The starting design is a nanobody against the 50S ribosomal protein L30 of a Bdellovibrionales bacterium.

Target: MESDQQLPEKIEVRQIRGTVCRTQKVRRTLAALGLGRIGKSKVLPANPAVVGMIRSVRHLVEVKPAKE

Starting design: QVQLQESGGGLVQPGGSLRLSCAASGDTSGIFYMGWYRQAPGHQRELVAVKFKSGVIVYTESVKGRFTISRDNARKMVYLQMNSLKPEDTAVYYCNADEVDYYYDYPEVYTYWGQGTQVTVSS

Numbering is sequential along each chain. The binder's CDR1, CDR2 and nearby framework cover a largely hydrophobic target patch around V51, I54 and V63. Its CDR3 lies along target R17, R58 and H59, with binder D98 forming salt bridges to target R55 and R58.

All structures and outcomes here are computed, not measured. Each step mutates the binder and is compared with the working design, the best so far.

Problem: Do you expect F to I at position 52, with E to A at 99, to push affinity up or down?

Solution: Down sharply, the prediction says. Binder F52 rests on target V51 and V63, while E99 only grazes target R58. The variant has no reliable pose, so contacts cannot explain the loss.

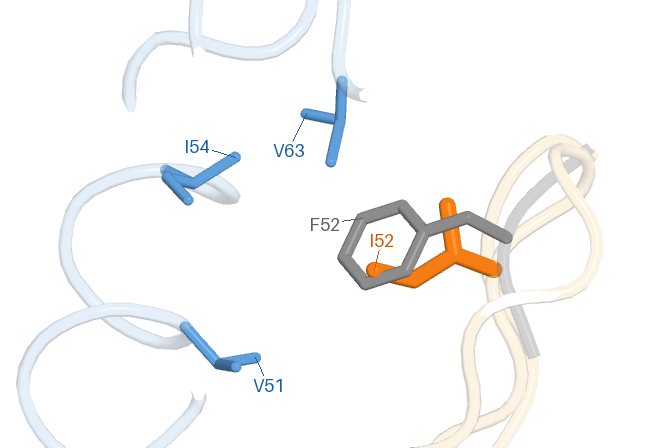
F to I at 52 near target V51, I54 and V63, with the old side chain gray, the new one orange and the target blue. Each close-up shows one of several predicted models, with close polar atoms joined by dashes; the text follows the consensus of the predictions, so the two can differ.

Problem: Should I prioritize Y to D at both positions 102 and 103?

Solution: Not especially; predicted binding is about unchanged, and the working design stays. In CDR3, position 102 trades packing against target R17 for a salt bridge with it. Position 103 makes no lasting contact either way.

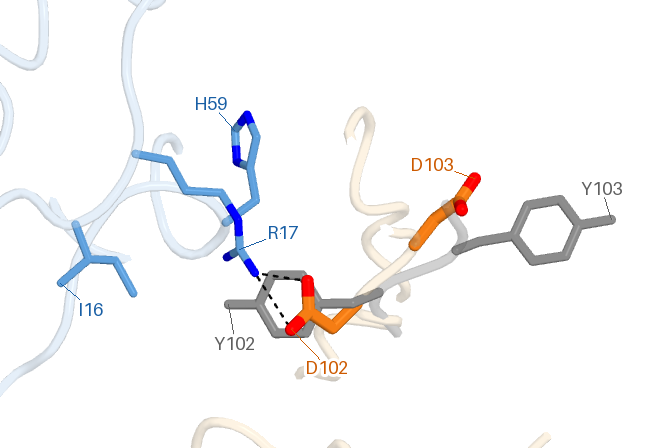
Y to D at 102 and 103, with target I16, R17 and H59.

Problem: With Y to M at position 33 and Y to D at 102, does the binder hold on differently?

Solution: Yes, it is predicted to hold better, and both mutations carry forward. In CDR1, M33 keeps tyrosine's packing on target V51 and R55 but loses its hydrogen bond to R55. Binder D102 pairs with target R17, and binder F52 now reaches target I54. Flexible methionine may fit better, though neither mutation is tested alone.

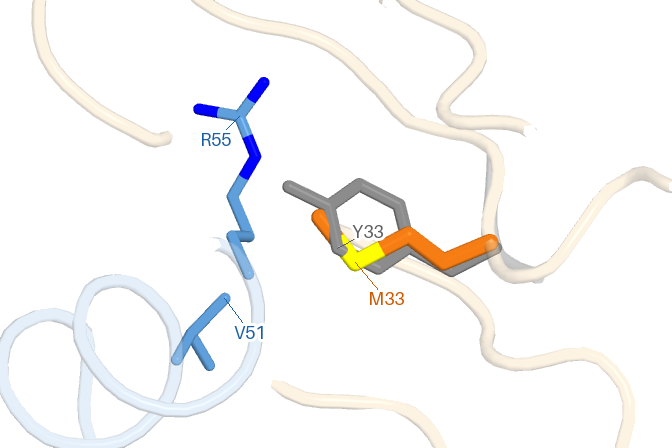
Y to M at 33, with target V51 and R55.

Problem: Which way would F to I at position 52, with V to M at 100, move affinity?

Solution: Far down, as modelled. Binder F52 covers target V51, I54 and V63, and V100 sits against target R58 and H59. No dependable pose emerges, leaving the cause open.

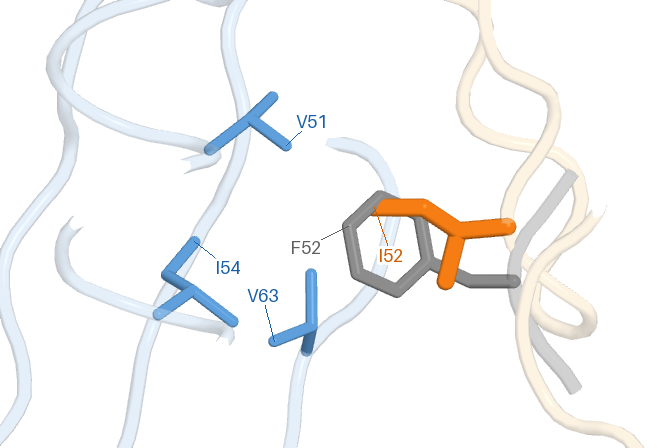
F to I at 52, with target V51, I54 and V63.

Problem: Does F to M at position 52, with I to P at 57, deserve priority?

Solution: No; predicted binding falls steeply. Binder F52 loses its ring, and I57, which only brushes target E9, becomes proline. Proline might distort CDR2, but without a trustworthy pose that is a guess.

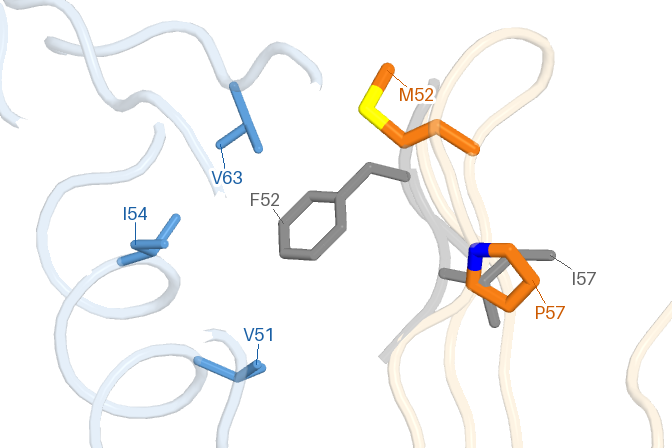
F to M at 52 and I to P at 57, laid onto the earlier pose near target V51, I54 and V63.

Problem: Does swapping in V to E at position 109 and T to S at 111 alter the hold?

Solution: Yes, the predicted hold improves, and both join the working design. Position 109 gives up packing on target R58 and H59, while the hydrogen bond from 111 moves from target R58 to R55. The pose shifts: binder Y59 meets target L7, M33 leaves target V51 and P107 leaves target H59. Added negative charge may suit this arginine-rich surface, although E109 has no steady partner.

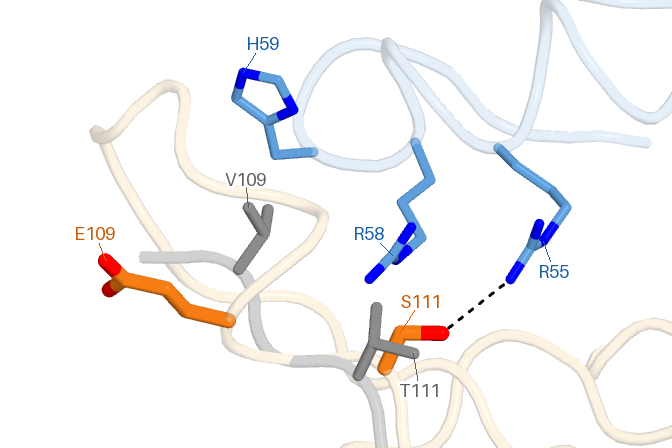
V to E at 109 and T to S at 111, with target R55, R58 and H59.

Problem: What is your guess for S to G at position 54 with Y to S at 104?

Solution: Predicted affinity hardly moves, so neither is kept. Glycine removes binder S54's hydrogen bond to the backbone of target V63. Position 104 remains peripheral to target H59, which binder P107 touches again, perhaps compensating.

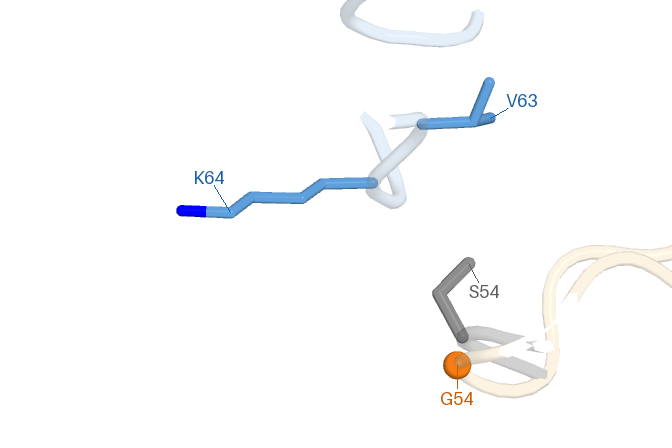
S to G at 54, with target V63 and K64.

Problem: Should I favor I to R at position 57 with D to W at 98?

Solution: No; computed binding drops heavily. Binder W98 lies against target R55 and R58 but cannot form aspartate's salt bridges, a likely cost. Position 57 stays marginal, while binder S111 and Y59 lose their contacts.

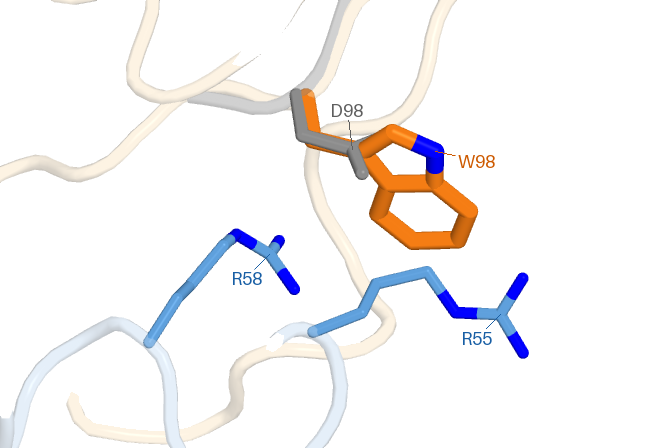
D to W at 98, with target R55 and R58.

Problem: Would K to R at position 51 and F to S at 52 change the grip?

Solution: Yes, the predicted grip is much weaker. Binder K51 has no steady contact, whereas F52 covers hydrophobic target residues. Small, polar serine probably suits them poorly, but there is no reliable pose to check.

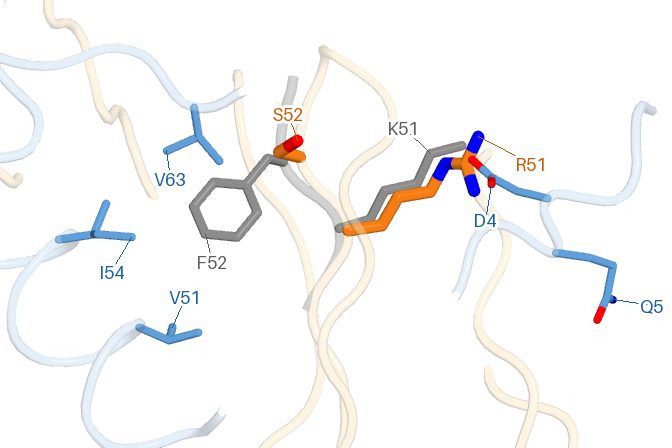
K to R at 51 and F to S at 52, laid onto the earlier pose near target V51, I54 and V63.

Problem: Does affinity go up or down with F to I at position 52 and S to G at 54?

Solution: Up, by prediction, and both carry forward. Of phenylalanine's three target partners, I52 keeps only V63. Binder G54 loses serine's hydrogen bond, and D98 gains packing on target R55. Glycine may let CDR2 accommodate the branched isoleucine. The earlier I52 variants had different partners and backgrounds, so context appears to matter.

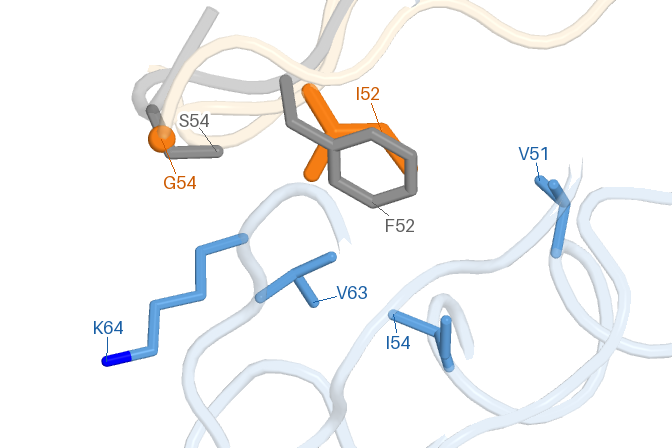
F to I at 52 and S to G at 54, with target V51, I54, V63 and K64.

Problem: Is D to G at position 98, with V to L at 100, worth making?

Solution: No; predicted binding is far poorer. Binder G98 loses the salt bridge to target R55 and most contact with R58. Binder L100 keeps target R58 but loses H59. Either loss could contribute.

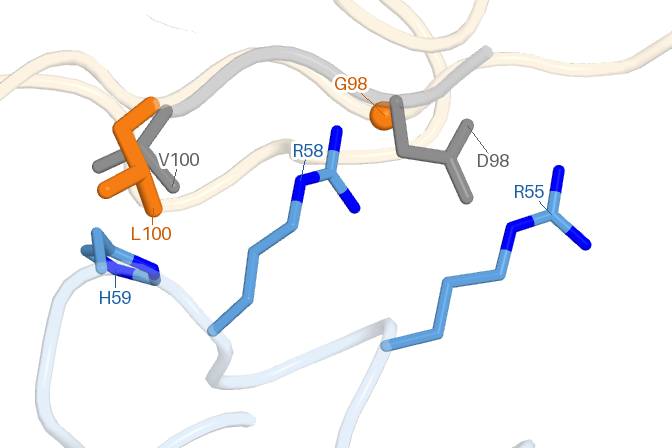
D to G at 98 and V to L at 100, with target R55, R58 and H59.

Problem: If we swap in I to G at position 52 and D to S at 101, is the hold any different?

Solution: Yes, much of the modelled hold goes. Binder G52 no longer touches target V63, and S101 loses a faint contact with target H59. Binder D105 also loses its salt bridge to target R22, and new contacts elsewhere apparently fail to compensate.

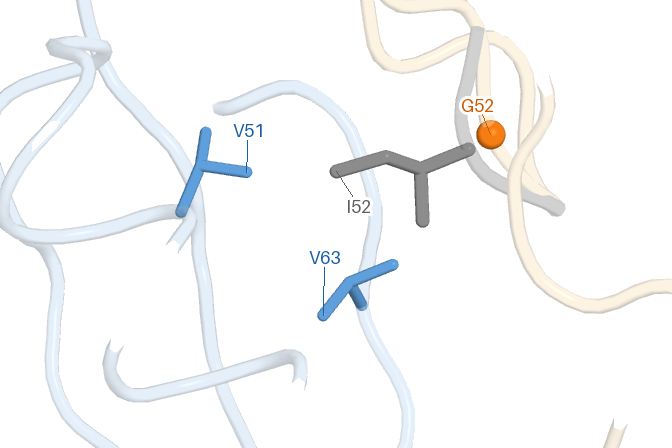
I to G at 52, with target V51 and V63.

Problem: How do you expect Y to S at position 104 and Y to D at 106 to affect affinity?

Solution: Predicted affinity rises, and the working design takes both. Binder S104 makes a backbone hydrogen bond to target H59, which tyrosine only skimmed. Binder D102 gains one to target R22, and E109 replaces Y110 in bonding to target R58. Position 106 has no steady contact before or after, so CDR3 may simply settle better.

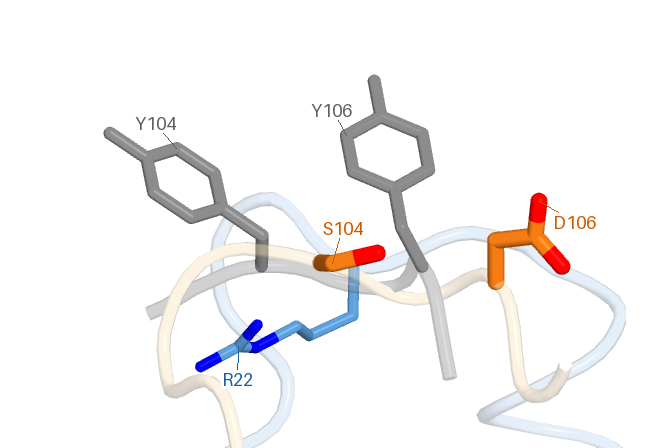
Y to S at 104 and Y to D at 106, with target R22.

Problem: Should I put D to V at position 98, with D to Y at 105, near the front of the queue?

Solution: No; expected binding falls a long way. Binder V98 cannot pair with target R55. Binder D105 packs on target R22, T23 and V26, forms a salt bridge with R22 and hydrogen bonds to T23 and H59; tyrosine merely brushes R22. Neighboring CDR3 bonds vanish too, suggesting that these aspartates anchor the loop.

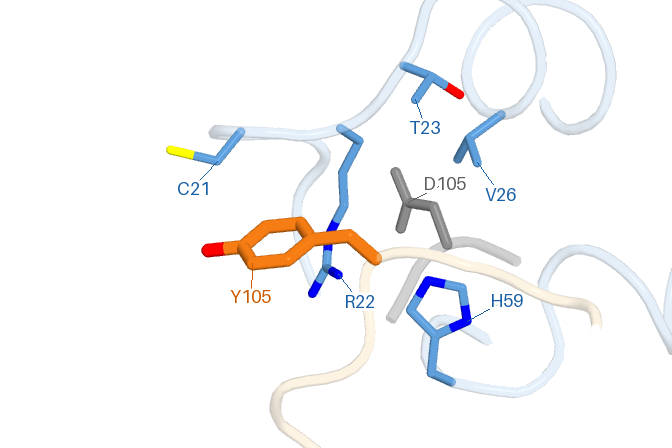
D to Y at 105, with target R22, T23, V26 and H59.

Problem: Does the binder hold differently with G to D at position 54 and D to G at 102?

Solution: Yes, the predicted hold weakens. Binder D54 sits near the like charge of target E62. Binder G102 keeps the backbone bond to target R22 but loses the salt bridge to R17. Both plausibly hurt.

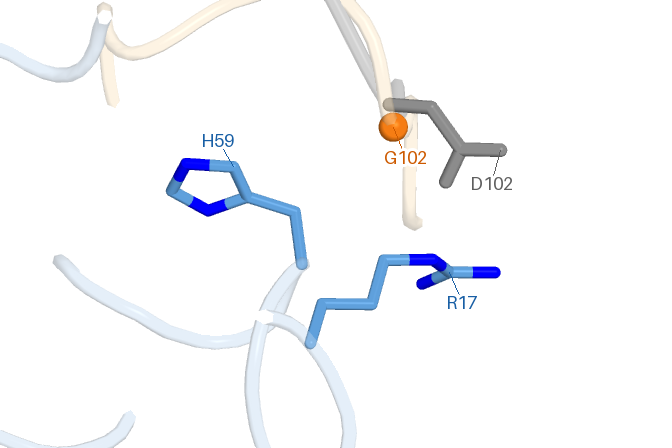
D to G at 102, with target R17 and H59.

Problem: Where would F to D at position 32 and D to A at 102 send affinity?

Solution: Steeply down, in the model. Binder D32 gains a salt bridge to target R58 but leaves target I54, while A102 touches target R17 without pairing charges. Binder D98 also loses packing. The new bridge seemingly cannot repay these losses.

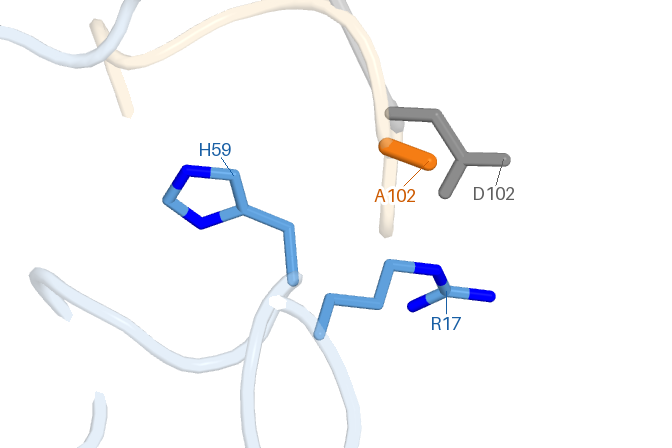
D to A at 102, with target R17 and H59.

The best design overall comes from step 13 and is predicted to bind far better than the start, with a confidently modelled interface. It carries M33, I52, G54, D102, S104, D106, E109 and S111.

Final design: QVQLQESGGGLVQPGGSLRLSCAASGDTSGIFMMGWYRQAPGHQRELVAVKIKGGVIVYTESVKGRFTISRDNARKMVYLQMNSLKPEDTAVYYCNADEVDDYSDDPEEYSYWGQGTQVTVSS

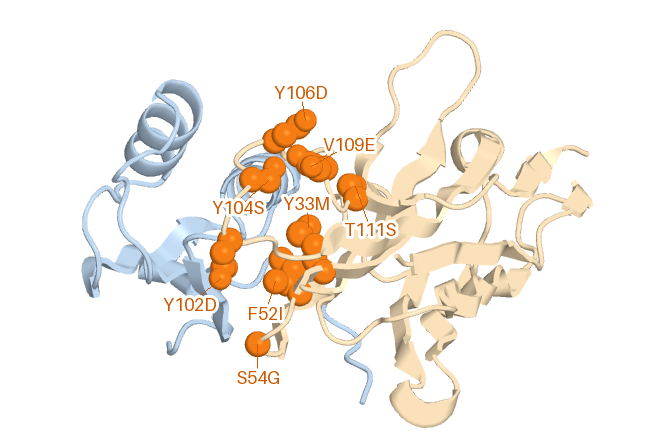
The final complex, with the target pale blue, the binder pale orange and side chains that differ from the start as orange spheres.

The predictions favor hydrophobic cover for the target's V51, I54 and V63 patch, supplied by binder F32, L47, V50, I52, V56 and V58, with isoleucine at 52 accompanied by glycine at 54. Along the basic surface they favor acidic CDR3 side chains: binder D98 and E108 for target R55, D102 for R17, and D105 for R22. Binder M33 and S111 also meet target R55, while V100 and the CDR3 backbone engage target R58 and H59.

Since the mutations come in pairs, individual effects remain inferences. Still, the predictions argue against removing the aspartates at 98, 102 or 105, shrinking 52 to glycine or serine, and placing an acid at 32 or 54.